# Reshaping a minibinder against a GYD domain protein

A proline sets its rigid, nonpolar ring into a strand of the target, a GYD domain superfamily protein from the PVC group. The site around it combines strands with helices bearing both greasy and charged side chains.

Target sequence: MSSFLMLGKYSSESIKEMNPHRTDKAIGLIRELDGEVHSIYALLGEYDLAMLVDLSDNEKAMKASLGLSLLTGISFKTLPAVNVDDFDKIIGEM

Starting binder, 66 residues long: SAKERYRRLYEYAKRQYELAIAFLERLGREEGPGDPRLMRVIDNNLRNNRENLAALEARFKVIMAQ

Predicted starting complex, target first:
Amino acid sequence: MSSFLMLGKYSSESIKEMNPHRTDKAIGLIRELDGEVHSIYALLGEYDLAMLVDLSDNEKAMKASLGLSLLTGISFKTLPAVNVDDFDKIIGEM
Amino acid sequence: SAKERYRRLYEYAKRQYELAIAFLERLGREEGPGDPRLMRVIDNNLRNNRENLAALEARFKVIMAQ
């Protein structure tokens, strides 16, 4: 399992469809890809949504981004992420 | 060294973006023809991944030059 930070932006088209069911759709799609959503935040700035997810690899992460975009109209920027404790262990032990 | 540790982080991150780009390019070729909505979403994701990779590479050059 790898972690990914998914930063979403609504479009002018998708913003009128903003409703609570969007969150359920996102969780369901990530689980269909055998992943897990750890947290979701509404952001009050350049981005509108942040999701921290676990997925098995980058192909799954791209499938998640594409699938959610098609399902919700939200455009995602996706960054691979490493838990800070794991990151510090990797760089601090070398 | 700290630079050696940073190089390993850079190489890991670079590979992740390259894998994402390669997948998106393949999907665009195989599933994109005849599906403009899918192709638009693929193109947006390609742009985002390429921008992230370019930013990573630019930062790496700055750090390693010090």

The binder meets the site with two helices. Every structure here, and every gain, loss or tie, is computed rather than measured. Each round is made from and compared with the reference, the best design so far. Residues belong to the binder unless labelled as the target's.

## Round 1: Q to K at position 16, N to R at 49

The sequence containing these swaps is predicted to bind far more loosely. Q16, on helix 1, originally hydrogen-bonds to target N58 and rests against target P80, while N49 grazes target M62. The variant has no reliable pose, so intolerance of positive charge is only a guess.

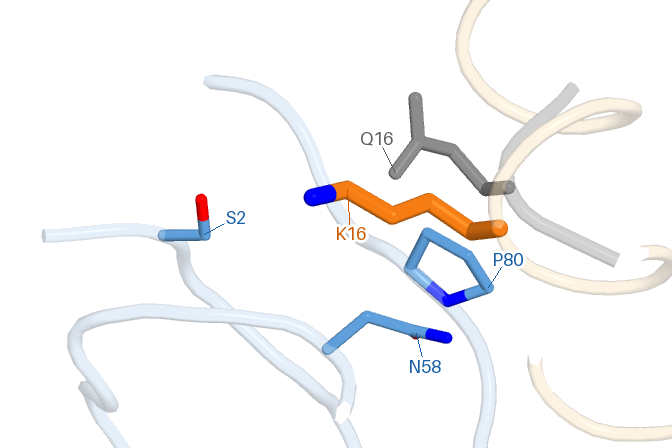
Q to K at position 16 near target N58 and P80, with the old side chain gray, the new orange and target residues blue. Only one of the repeated predictions is pictured each time, with dashes for its possible hydrogen bonds; the description keeps to bonds found in a majority of the models.

## Round 2: A to I at position 13, F to I at 23

Predicted binding moves in neither direction. On helix 1, I13 just reaches target P80. I23 keeps the ring's contacts with target E59 and M62 and trades target K63 for N58, suggesting that aromaticity is dispensable.

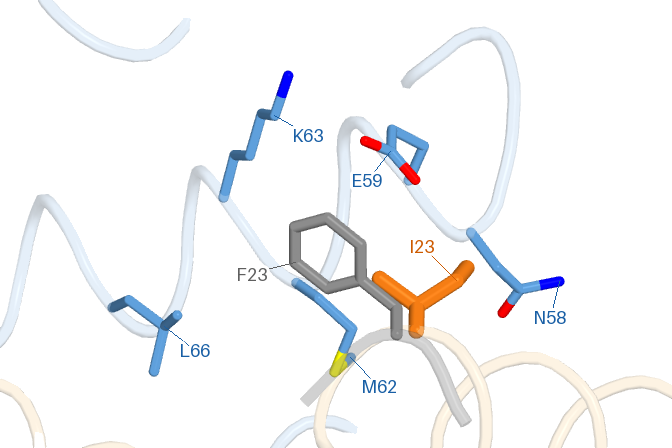
F to I at position 23, with target N58, E59 and M62.

## Round 3: Y to H at position 12, L to A at 24

This variant is expected to bind about as strongly. A24 gives up leucine's packing against target M62 and L66. A backbone hydrogen bond from H12 to target N58, with new packing elsewhere on helix 1, may compensate.

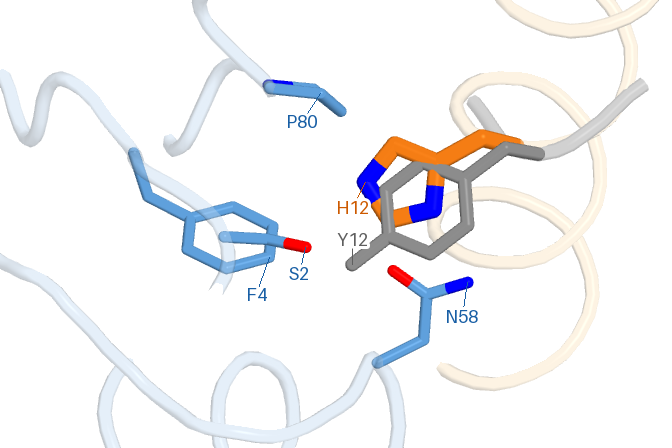
Y to H at position 12 near target N58, with the old binder overlaid on the new pose.

## Round 4: R to F at position 37, N to A at 45

The sequence containing this pair binds more loosely in the prediction. Helix 2 loses hydrogen bonds from R37 to the backbone of target L70 and from N45 to target S65. F37 still lies against that leucine, but neither new side chain can replace the bonds.

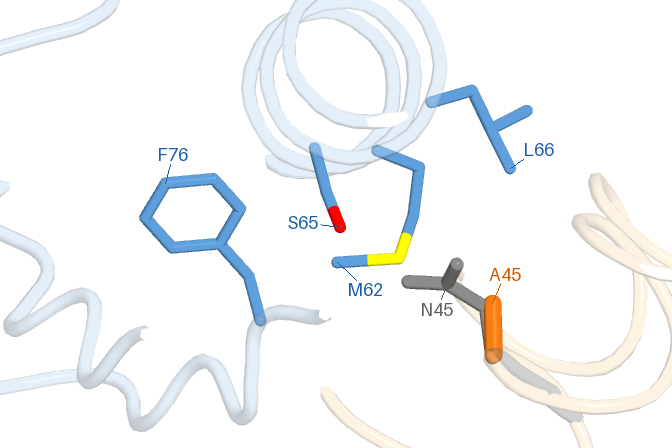
N to A at position 45, with target S65 and L66.

## Round 5: A to I at position 13, Q to E at 16, N to Q at 44, N to D at 48

Predicted binding rises, and this design becomes the reference. I13 packs against target P80, where alanine made no steady contact, and E16 forms backbone-mediated hydrogen bonds with target N58. Q44 takes over from N48 in bonding to the backbone of target F76, while D48 sets a negative charge beside target K77. No swap can claim the gain alone.

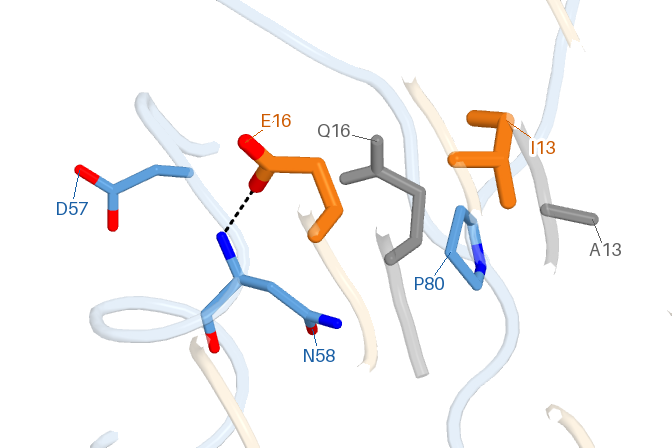
Q to E at position 16 and A to I at 13, with target N58 and P80.

## Round 6: Y to I at position 6, Y to E at 17, V to Y at 41, N to L at 45

This variant is expected to bind far less strongly. The departing tyrosines take with them packing against target F87 and P80, and L45 cannot hydrogen-bond to target S65. Y41 gains a bond to the backbone of target S69, apparently too little compensation.

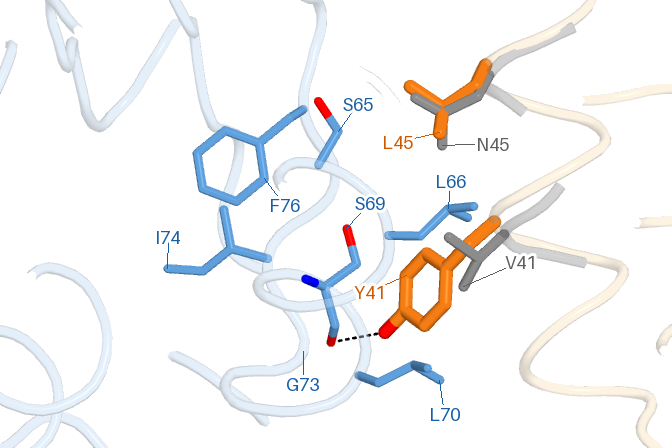
V to Y at position 41 and N to L at 45, with target S65, L66 and S69.

## Round 7: E to Y at position 16, Q to I at 44

The sequence containing both is modelled as binding more loosely. Y16 spreads across target N58, A61, M62, T78 and P80, but the hydrogen bonds to target N58 and F76 disappear. Broader packing seems a poor trade for these polar links.

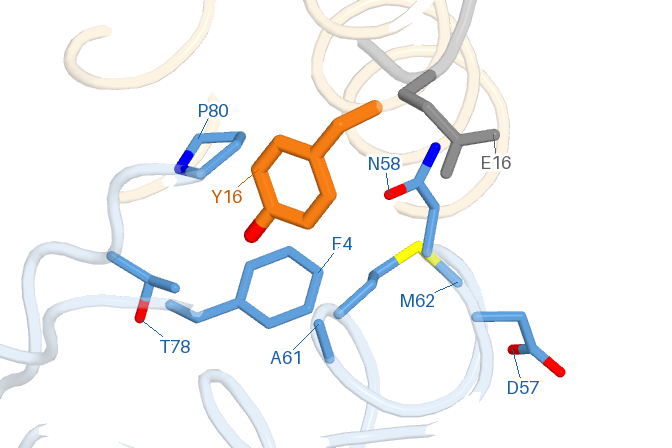
E to Y at position 16, with target N58, M62 and P80.

## Round 8: R to D at position 5, I to Y at 13

Computed binding stays about level. R5, early in helix 1, bonds to the backbone of target I90 and forms a salt bridge with target E93; D5 instead faces that glutamate with a like charge. Y13 covers target P80 and V82. Either this offsets the loss or the bridge contributes little.

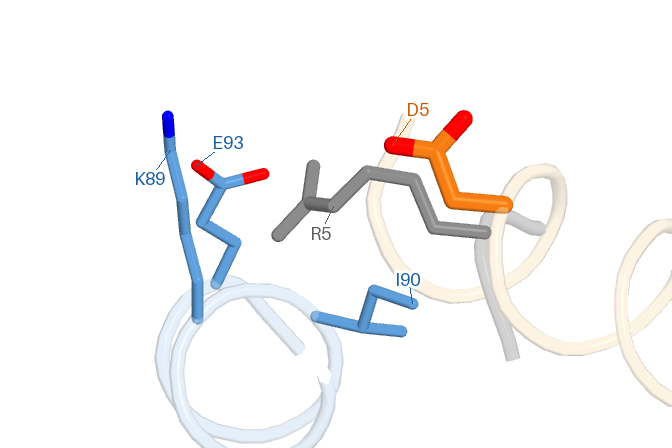
R to D at position 5, with target I90 and E93.

## Round 9: R to M at position 5, E to L at 16, A to I at 20, Q to E at 44

This variant is predicted to bind far less strongly. The replaced residues engage target E93, N58 and F76, among others, and no dependable pose shows what follows. Nonpolar bulk at 16 and 20 may crowd target N58.

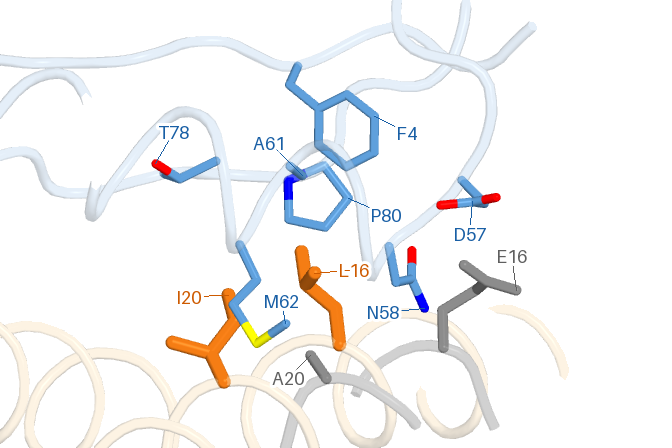
E to L at position 16 and A to I at 20, with target N58 and M62.

## Round 10: R to G at position 5, V to A at 41

The sequence containing these swaps is predicted to bind more tightly and becomes the reference. G5 gives up the salt bridge to target E93, and A41 only brushes target L66 and S69, where valine packed. Elsewhere, L9 gains target I91, Y12 gains target V82, and E16 rearranges its bonding to target N58. Smaller side chains may let their neighbours settle better.

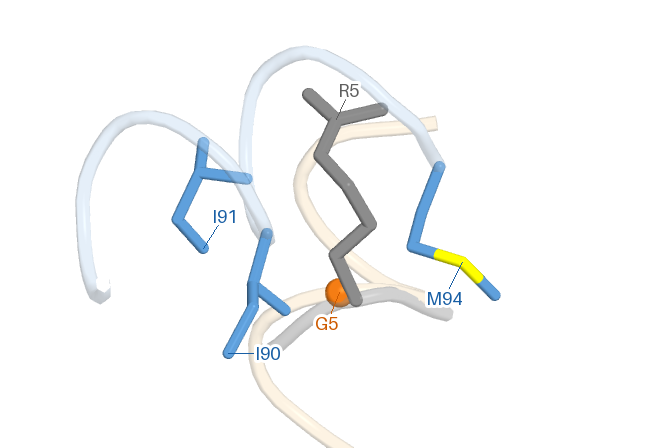
R to G at position 5 near target I90, I91 and M94, with the old binder overlaid on the new pose.

## Round 11: S to V at position 1, F to K at 23, L to V at 27, R to V at 37

Predicted binding falls steeply. The variant cannot be placed with confidence, so explanations are tentative. K23 puts a charge where phenylalanine covered target M62, and V37 cannot supply arginine's hydrogen bond to target L70.

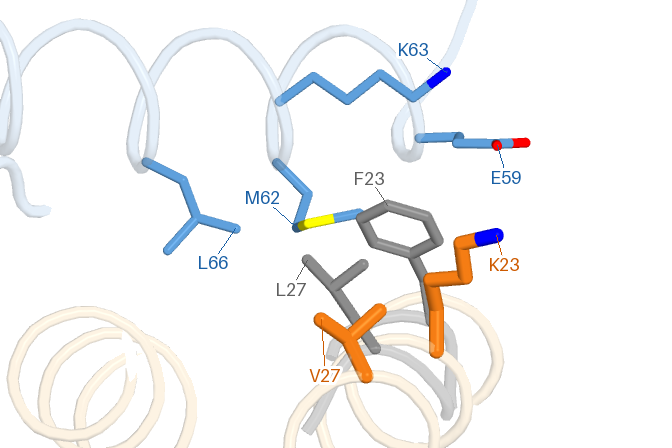
F to K at position 23 and L to V at 27, with target M62 and L66.

## Round 12: G to M at position 5, Y to L at 12, L to Y at 19, A to L at 20

This variant is expected to bind much less strongly. Again no trustworthy pose emerges. In the reference, A20 sits against target M62 and G5 skims target I90, I91 and M94, so larger residues may not fit.

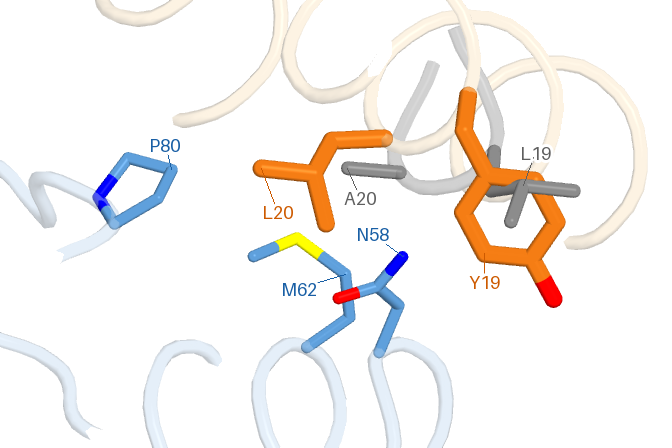
A to L at position 20 and L to Y at 19, with target N58 and M62.

## Round 13: E to K at position 4, G to V at 5, L to A at 38, D to E at 48

The sequence containing this set is computed to bind far more loosely. V5 packs against target F87, I90, I91 and M94, and E48 forms a salt bridge with target K77. However, L9 loses target I90 and I91, and position 4 slackens against target M94. Valine may intrude on a patch better served by L9.

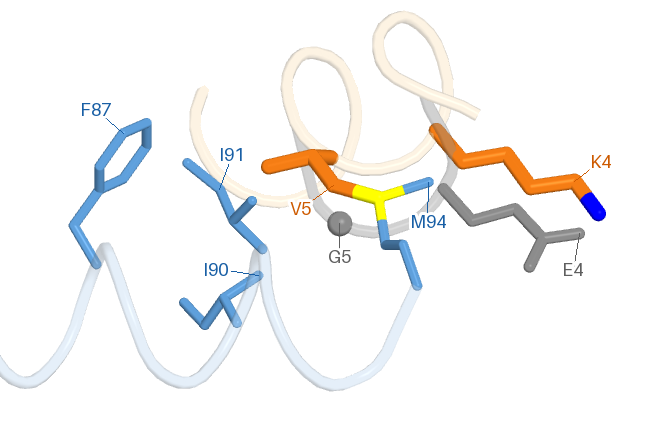
G to V at position 5 and E to K at 4, with target I90, I91 and M94.

## Round 14: A to K at position 2, F to H at 23

Modelled binding drops sharply. K2 reaches target M94, and H23 hydrogen-bonds to target E59 but keeps only target M62 of phenylalanine's packing partners. L9 loses target I90 and I91, and Y12 loses target V82, so reduced nonpolar contact is a plausible cause.

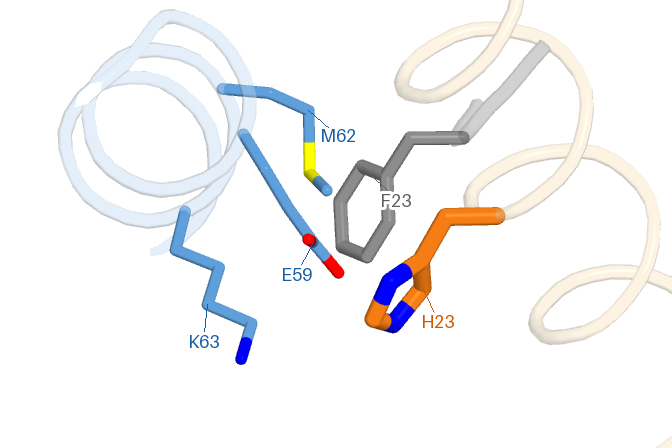
F to H at position 23, with target E59, M62 and K63.

## Round 15: E to D at position 4, I to A at 13, N to A at 45, D to N at 48

This variant is predicted to bind less strongly. D4 retains contact with target M94, but A13 scarcely reaches target P80 and A45 loses the bond to target S65. N48 bonds to the backbone of target F76, while giving up the charge beside target K77.

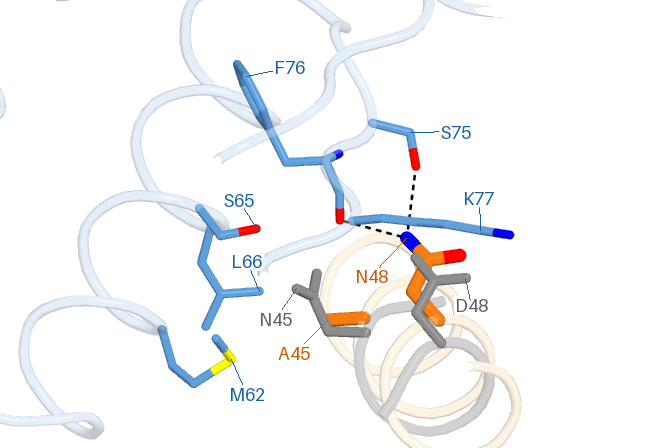
D to N at position 48 and N to A at 45, with target S65, F76 and K77.

## Round 16: F to I at position 23, N to S at 52

The sequence containing this pair is predicted to bind more tightly and becomes the reference. I23 meets target N58, E59 and M62, while S52, like asparagine, stays marginal. On helix 2, L38 now packs against target L66 and L70, and N45 against target L66. I23 accompanied no gain in round 2, so the benefit may depend on S52 or the changed background.

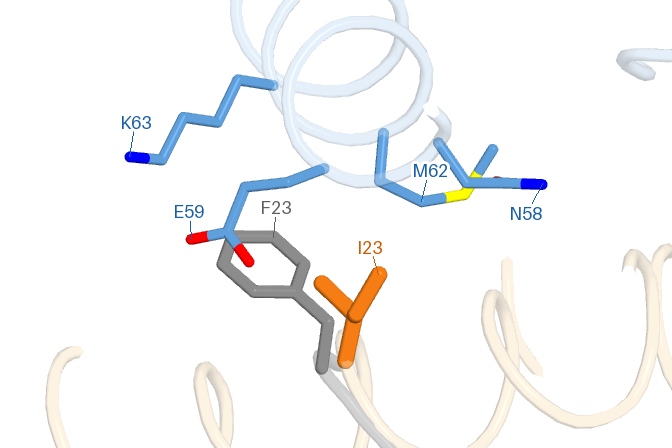
F to I at position 23, with target N58, E59, M62 and K63.

## Round 17: G to R at position 5, D to N at 48

Computed binding turns downward. R5 finds no steady partner, and Y6 and L9 both lose target I91. N48 regains the backbone of target F76 but offers no charge to target K77. Either reversion could be responsible.

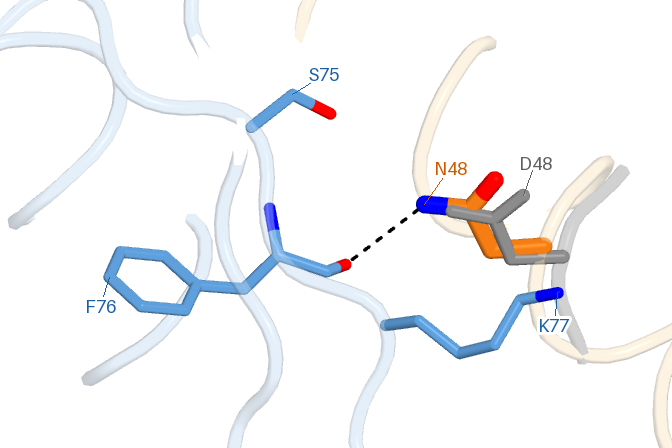
D to N at position 48, with target F76 and K77.

## Round 18: Y to F at position 12, E to F at 16, L to I at 27, R to E at 37

This variant is expected to bind far less strongly. F16 and E37 forfeit hydrogen bonds to target N58 and L70, respectively, and F12 leaves target V82. New packing, by F16 against target F4 and I27 against target L66, apparently cannot cover the cost.

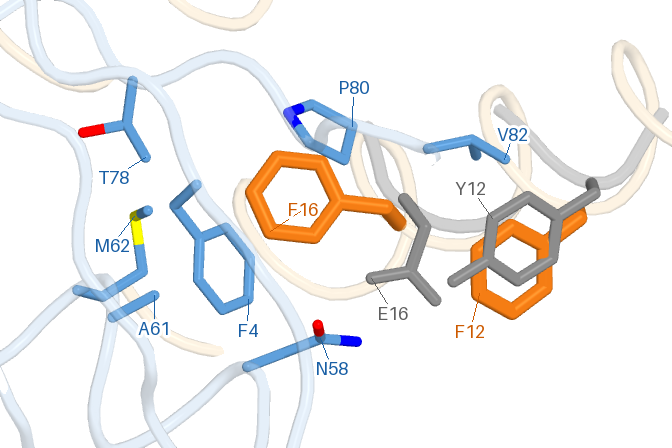
E to F at position 16 and Y to F at 12, with target F4, N58 and V82.

## Round 19: A to L at position 2, Y to H at 12

The sequence containing these swaps has about the same predicted tightness, and the reference stands. L2 picks up target I91 as Y6 loses it, and H12 only grazes target V82, suggesting a roughly even exchange.

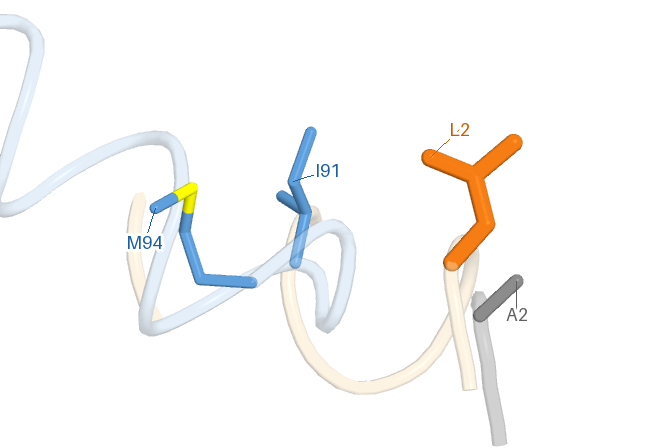
A to L at position 2, with target I91 and M94.

## What this target wants

The best design is that of round 16, which also carries the swaps of rounds 5 and 10. Its interface is confidently modelled, and its predicted binding is far better than that of the start.

Final sequence: SAKEGYRRLYEYIKREYELAIAILERLGREEGPGDPRLMRAIDQNLRDNRESLAALEARFKVIMAQ

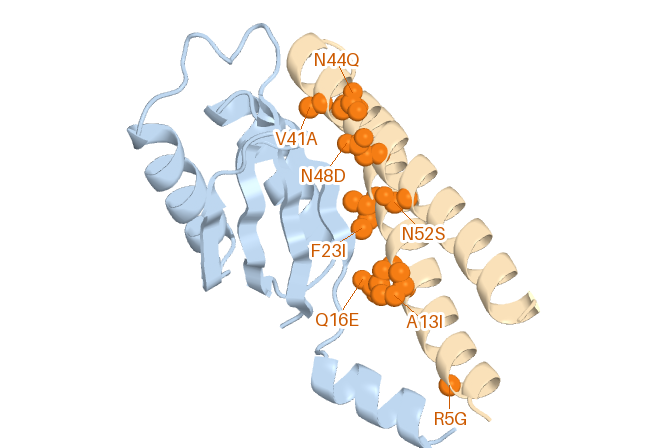
The final complex, with the target pale blue, the binder pale orange and side chains that differ from the start as orange spheres.

Because swaps always came in groups, preferences at single positions are inferences. Along helix 1, the predictions favor a largely nonpolar face: L9 against target F87, I90 and I91, I13 and Y17 against target P80, and I23 and L24 around target M62. They favor small residues at 5 and 20, and glutamate at 16 to hydrogen-bond with target N58. R8 and R26 form salt bridges with target E93 and E59, though neither was varied.

Along helix 2, they favor R37 bonding to the backbone of target L70, N45 bonding to target S65, and D48 beside target K77. L38 and I42 cover target L66, and alanine suffices at 41.

The predictions argue against bulk at 20, large or branched nonpolar residues at 5, lysine or histidine at 23, lysine at 16, and trading the hydrogen bonds at 16, 37 or 45 for nonpolar packing.